# Substitutions in a minibinder against a bacterial nucleotidyltransferase domain

The target was a bacterial nucleotidyltransferase domain-containing protein. Its binding site centred on a largely hydrophobic helical surface, bordered by loops and a strand and edged with charged side chains.

Target sequence: MEWAALVRRLVPLGVERIYLFGSHARGTATRRSDVDLLVLWETPLPPLERIGQVLLALRELPWVVEPVVLTPAEFEARRHLPFLRSVIEEAKLLYERGKTAA

Starting sequence of the 85-residue minibinder: SSPGLRLVDALFIIKKKMGPKAVRRTLKRNADFIRSVFSKAAKEVPGGKELAEKSEAFLAAVEDDSVSIDDAFKIAAKMKAILEQ

The binder's first two helices and their connecting loop covered this site. Each mutant was made from the best design so far, called the incumbent, and compared with it. All structures and changes in binding were computed, not measured.

## 1. p.Ala10Gly

Binder Ala10, in the first helix, rested against target Glu49. Relative to the incumbent, p.Ala10Gly was predicted to bind far worse. Glycine made no steady contact, and binder Ile13 lost target Gly52. Removing the methyl group probably cost both packing and helix stability.

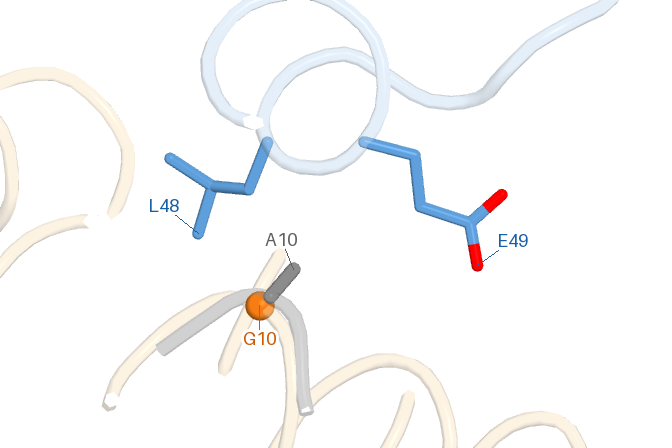
The p.Ala10Gly site with target Leu48 and Glu49; close-ups show the old side chain in gray, the new in orange and target residues in blue. Only one of the repeated predictions is pictured each time, with dashes for its possible hydrogen bonds; the text follows the consensus of the predictions, so the two can differ.

## 2. p.Lys17Arg/p.Glu53Lys

Binder Lys17, in the first helix, lay against target Leu55 and Arg59, while Glu53, in the third, had no steady partner on the target. Once the binder acquired both substitutions, the complex was predicted to be more stable, and this mutant became the incumbent.

Arg17 kept both contacts and added a hydrogen bond to the backbone of target Arg59. Its longer reach and additional donors plausibly explained the gain, although neither substitution was tested alone.

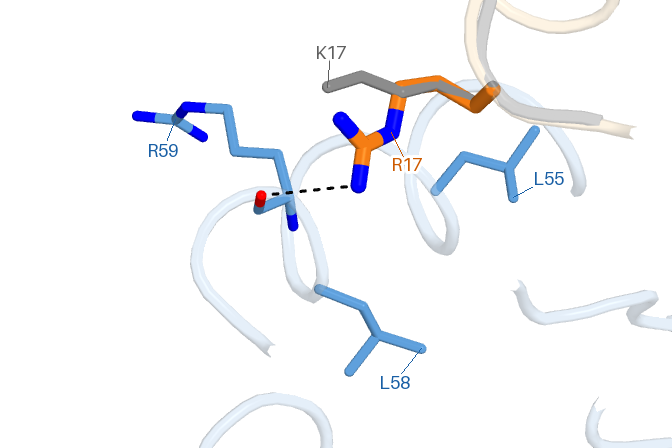
The p.Lys17Arg site with target Leu55, Leu58 and Arg59.

## 3. p.Leu11Tyr/p.Asn30Asp

Binder Leu11, in the first helix, only grazed target Leu48, whereas Asn30, in the second, sat against it. The pair of substitutions was expected to weaken the complex greatly. No reliable bound arrangement emerged. A bulky ring or a negative charge beside Leu48 could each have been responsible.

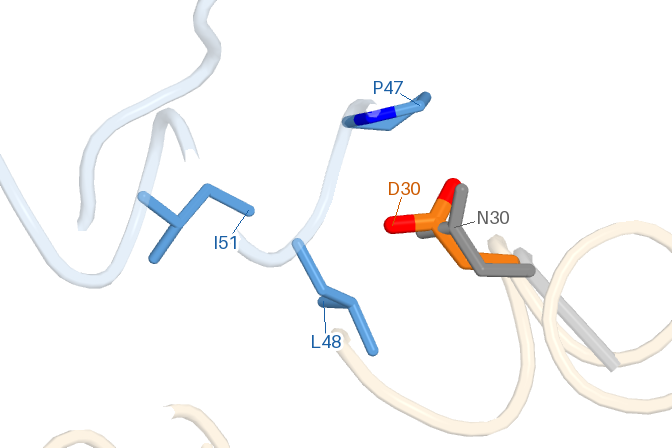
The p.Asn30Asp site with target Pro47, Leu48 and Ile51.

## 4. p.Arg25Ile

Binder Arg25, in the second helix, formed a salt bridge with Glu66 on the target's strand. When isoleucine replaced it, predicted binding went down. Ile25 made no steady contact; binder Met18 also lost target Glu66, and binder Phe33 lost target Pro47. The likely cause was that a short, neutral side chain could not replace the charge pair.

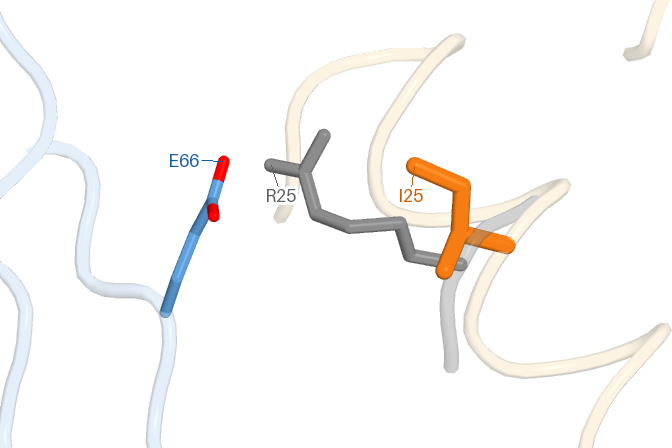
The p.Arg25Ile site with target Glu66.

## 5. p.Ile13Met/p.Phe33Ile

Binder Ile13, in the first helix, covered target Gly52, Leu55 and Leu56, and Phe33, in the second, met target Pro46 and Pro47. Against the target, these substitutions made for a worse predicted binder. Met13 kept the same partners, but Ile33 reached only Pro47. Aromatic rings stack well on prolines, so losing the ring may have mattered, as may methionine's greater flexibility.

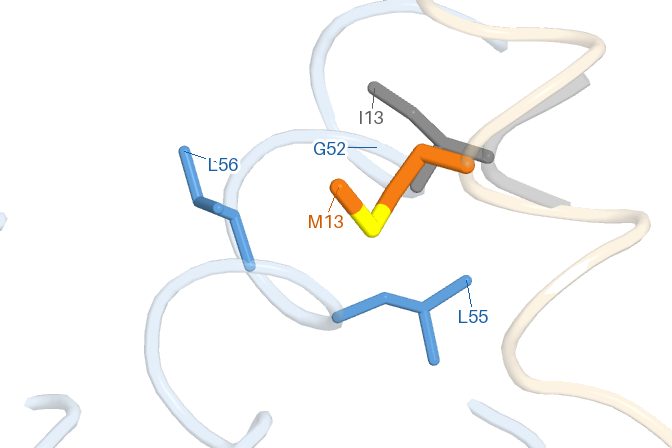
The p.Ile13Met site with target Gly52, Leu55 and Leu56.

## 6. p.Ile13Arg/p.Arg25Met

Binder Ile13 occupied the nonpolar patch around target Leu55, and binder Arg25 paired with target Glu66. Relative to the incumbent, the double mutant was predicted to bind far worse. It could not be placed on the target with confidence. It presumably put charge on a hydrophobic surface while removing a salt bridge, though the two effects could not be separated.

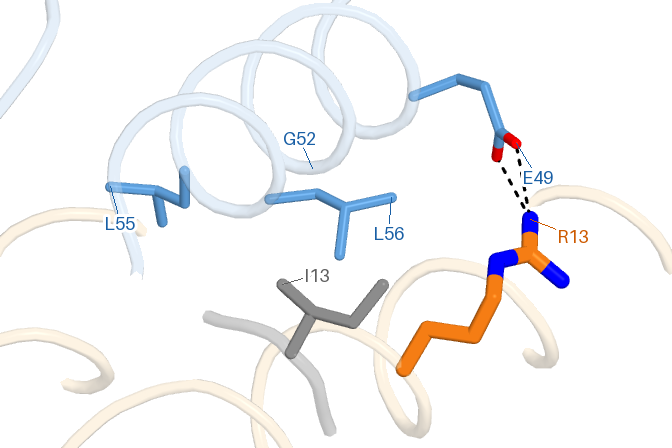
The p.Ile13Arg site with target Glu49, Gly52, Leu55 and Leu56.

## 7. p.Ile14Phe/p.Asn30Met

Binder Ile14, in the first helix, nestled among target Leu48, Ile51 and Leu55, and binder Asn30 also touched Leu48. With both substitutions, the complex was computed to be far less stable. Its geometry was uncertain, but two larger side chains may have crowded the target helix.

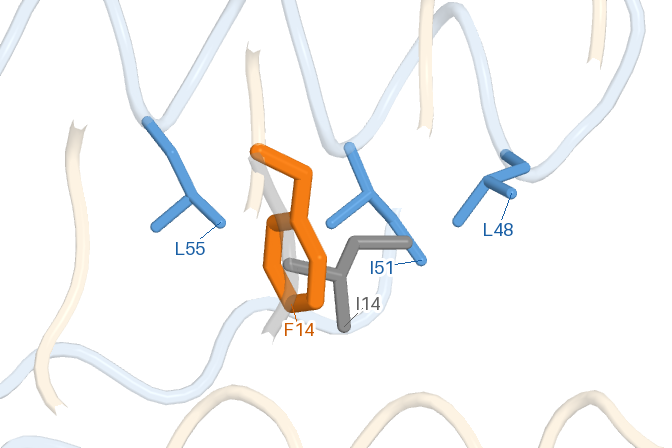
The p.Ile14Phe site with target Leu48, Ile51 and Leu55.

## 8. p.Ala22Gln/p.Arg29Tyr

In the binder's second helix, Ala22 touched target Glu66 and Arg29 brushed target Val68. These substitutions were expected to weaken the complex. Gln22 still met Glu66, Tyr29 grazed target Arg78 instead, and binder Phe33 lost target Pro47. Either new side chain might have nudged the helix out of its seat.

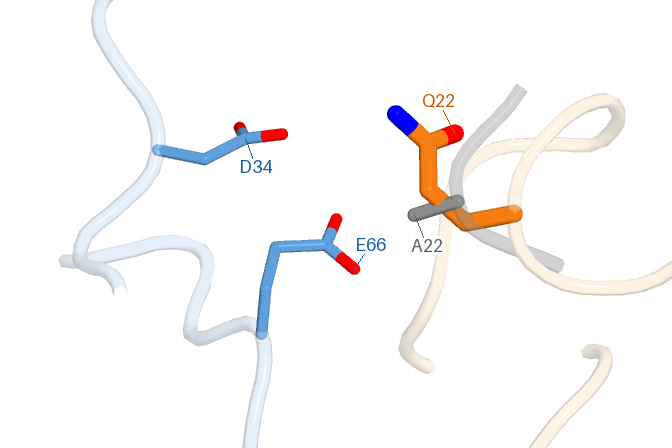
The p.Ala22Gln site with target Asp34 and Glu66.

## 9. p.Arg25Asn

Here binder Arg25, the partner of target Glu66, gave way to a small polar amide. With this substitution, predicted binding fell. Asn25 had no steady target contact, and no other contacts were lost, suggesting that polarity could not stand in for arginine's charge and reach.

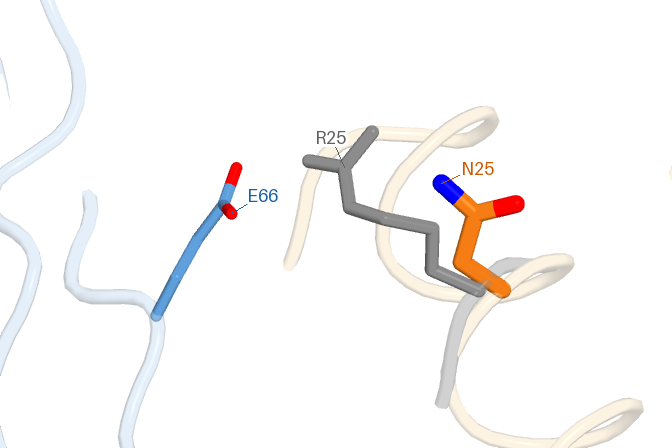
The p.Arg25Asn site with target Glu66.

## 10. p.Arg25His

Histidine next replaced the same arginine opposite target Glu66. Against the target, it made for a poorer predicted binder. His25 found no steady partner, while binder Met18 and Phe33 lost target Glu66 and Pro47, respectively. Histidine is shorter and usually neutral, so the missing salt bridge again offered the simplest explanation.

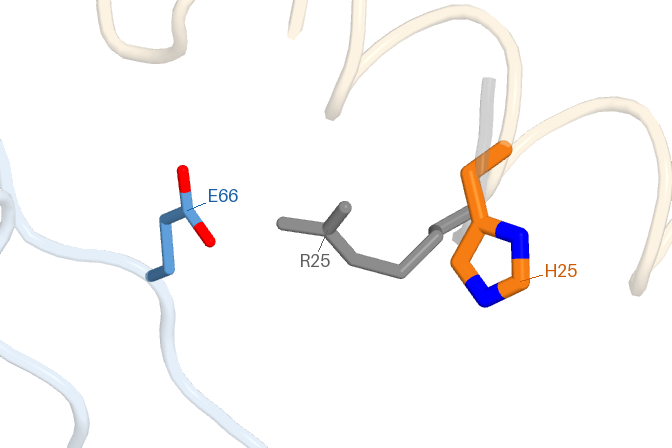
The p.Arg25His site with target Glu66.

## 11. p.Asn30Leu

Binder Asn30, a polar residue against target Leu48, became a hydrophobic one of similar shape. Relative to the incumbent, this mutant was predicted to bind far worse. Yet Leu30 touched both Pro47 and Leu48 of the target, and binder Ala10 and Leu11 also settled against Leu48. These added contacts did not explain the loss.

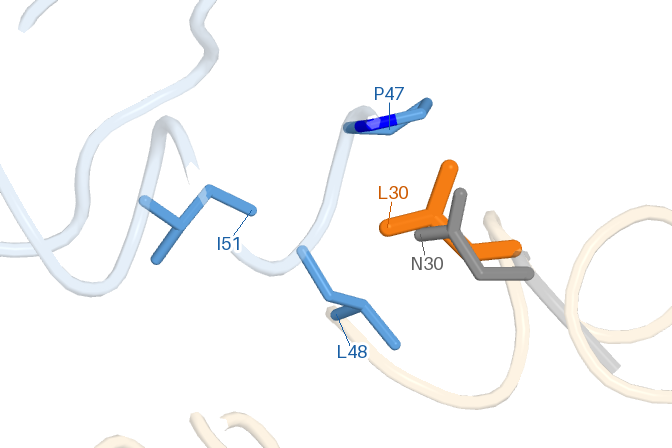
The p.Asn30Leu site with target Pro47, Leu48 and Ile51.

## 12. p.Thr26Phe

Binder Thr26, in the second helix, made only glancing contact with target Leu48 and Ile51. Once the binder acquired phenylalanine there, the modelled complex was far less stable. No dependable binding geometry remained, possibly because the space beside threonine was too small for a ring.

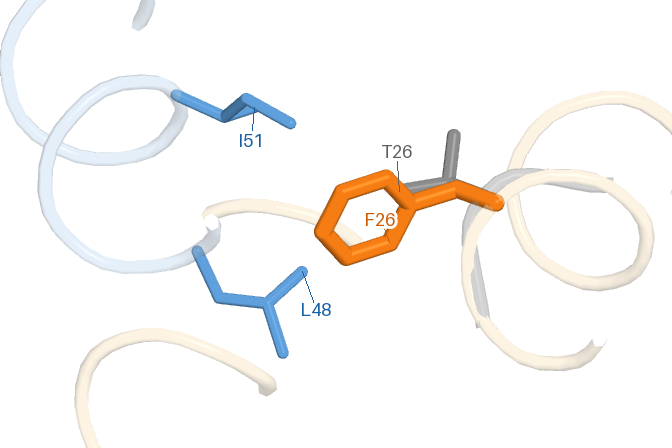
The p.Thr26Phe mutant laid onto the incumbent's pose, with target Leu48 and Ile51.

## 13. p.Ile14Phe

This mutant changed only binder Ile14, which contacted target Leu48, Ile51 and Leu55. The substitution was expected to weaken the complex severely. The binder again lacked a reliable placement, so phenylalanine was damaging even without p.Asn30Met. The site probably required a compact aliphatic shape as well as hydrophobicity.

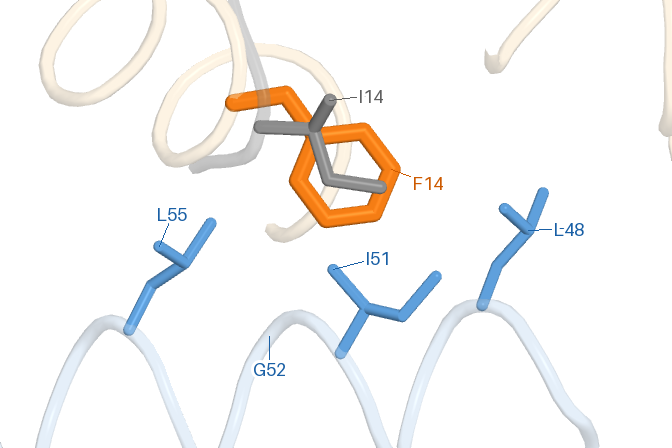
The p.Ile14Phe site with target Leu48, Ile51, Gly52 and Leu55.

## 14. p.Leu7Val

Binder Leu7, in the first helix, leaned on target Leu48. When it was shortened to valine, predicted binding stayed about the same, and the incumbent was retained.

Val7 only skimmed Leu48, and binder Ile14 lost that contact. However, binder Leu11 gained it, Ala10 switched from target Glu49 to Leu48, and Met18 reached target Pro67. This repacking apparently compensated.

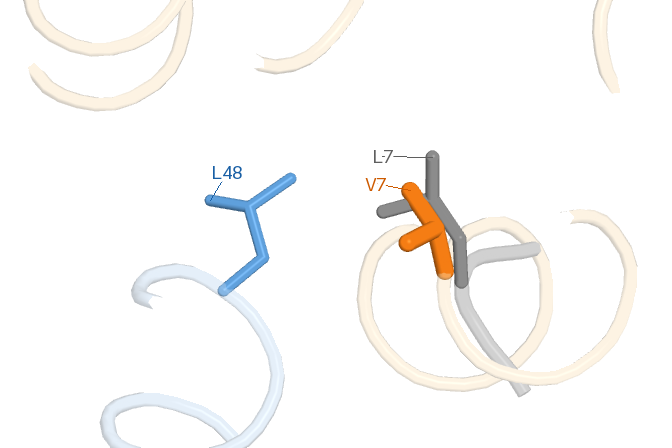
The p.Leu7Val site with target Leu48.

## 15. p.Met18Leu

Binder Met18, in the connecting loop, spanned target Leu55 and Glu66. Against the target, leucine made for an essentially unchanged binder in the predictions and was not carried forward. Leu18 kept only Leu55, which binder Ile13 lost, while binder Ala10 gained target Leu48. Either hydrophobic side chain seemed adequate here.

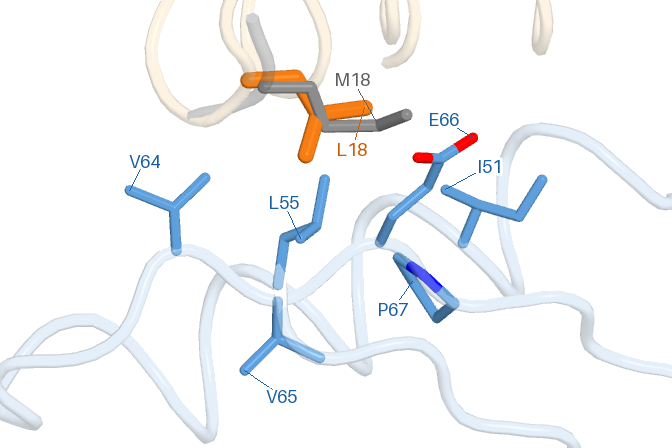
The p.Met18Leu site with target Ile51, Leu55, Val64, Val65, Glu66 and Pro67.

## 16. p.Arg6Lys/p.Ala22Ser

Binder Arg6, in the first helix, lay along target Glu49 and formed a salt bridge with it; binder Ala22 touched target Glu66. Relative to the incumbent, the double mutant was predicted to bind worse. Ser22 added a hydrogen bond to Glu66, but Lys6 scarcely reached Glu49, and binder Phe33 lost target Pro47. The lost salt bridge may have outweighed the new bond.

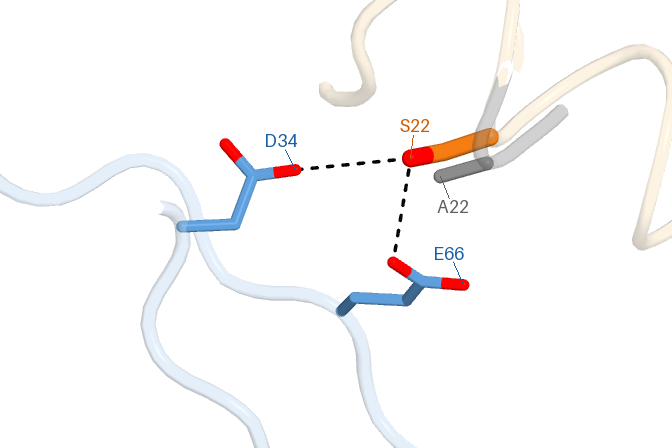
The p.Ala22Ser site with target Asp34 and Glu66.

## 17. p.Arg6Met

Binder Arg6, paired with target Glu49, was now replaced alone. With methionine in its place, the complex was predicted to be less stable. Met6 still lay against Glu49 but could form no salt bridge, suggesting that the charge pair contributed beyond packing.

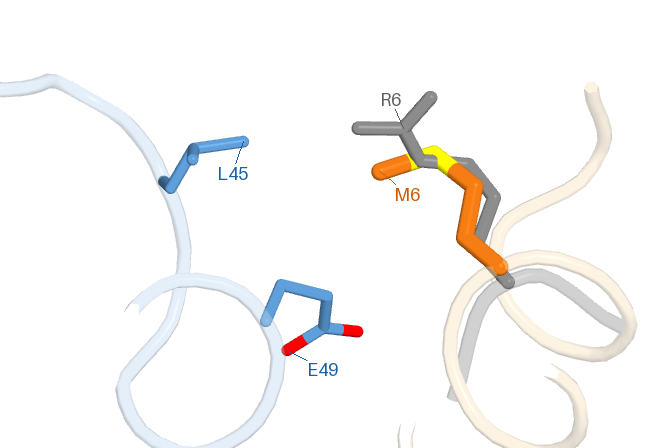
The p.Arg6Met site with target Leu45 and Glu49.

## 18. p.Gly19Arg

Binder Gly19, in the connecting loop, lightly touched target Val64. Arginine there was expected to strengthen the complex, and this mutant became the incumbent.

Arg19 lay against target Asp34 and Val64, formed a salt bridge with Asp34 and hydrogen-bonded to the backbone of target Arg32. Binder Ala10 and Met18 also gained target Leu48 and Pro67, respectively. The long, charged side chain probably helped by extending the interface to a neighbouring target loop.

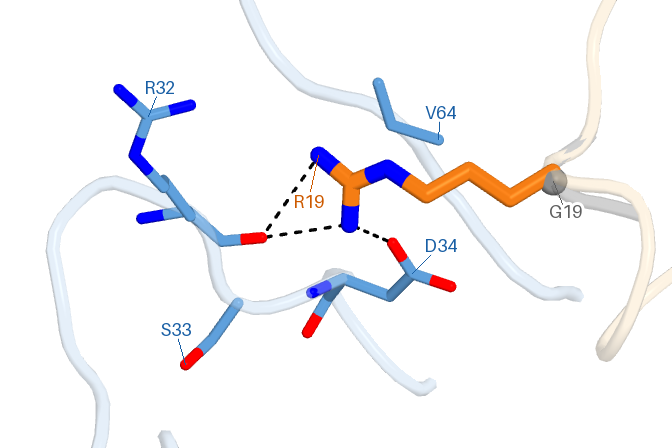
The p.Gly19Arg site with target Arg32, Ser33, Asp34 and Val64.

## The final design and the target's preferences

The best design carried p.Lys17Arg/p.Gly19Arg/p.Glu53Lys. It was predicted to bind far better than the starting design, with a confidently modelled interface.

Final sequence: SSPGLRLVDALFIIKKRMRPKAVRRTLKRNADFIRSVFSKAAKEVPGGKELAKKSEAFLAAVEDDSVSIDDAFKIAAKMKAILEQ

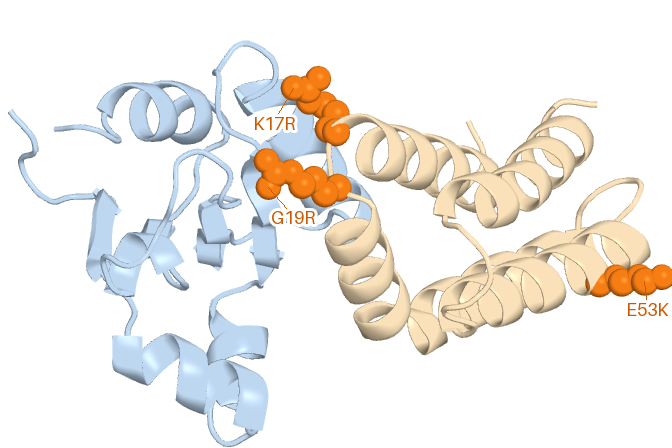
The final complex, with the target in pale blue, the binder in pale orange and side chains that differ from the start as orange spheres.

The predictions favored a closely fitted hydrophobic centre, with binder Leu7, Ala10, Ile13, Ile14 and Ile34 along the target helix from Leu48 to Leu56, and Phe33 against target Pro46 and Pro47. Valine was tolerated at binder position 7 and leucine at 18, while asparagine remained preferred at 30.

Around that centre they favored arginines: binder Arg6, Arg19 and Arg25 paired with target Glu49, Asp34 and Glu66, respectively. Binder Arg17, introduced together with Lys53, reached the backbone of target Arg59.

In the binder, the predictions argued against glycine at position 10, phenylalanine at 14 or 26, leucine at 30, and substitutions that broke the salt bridge at 6 or 25.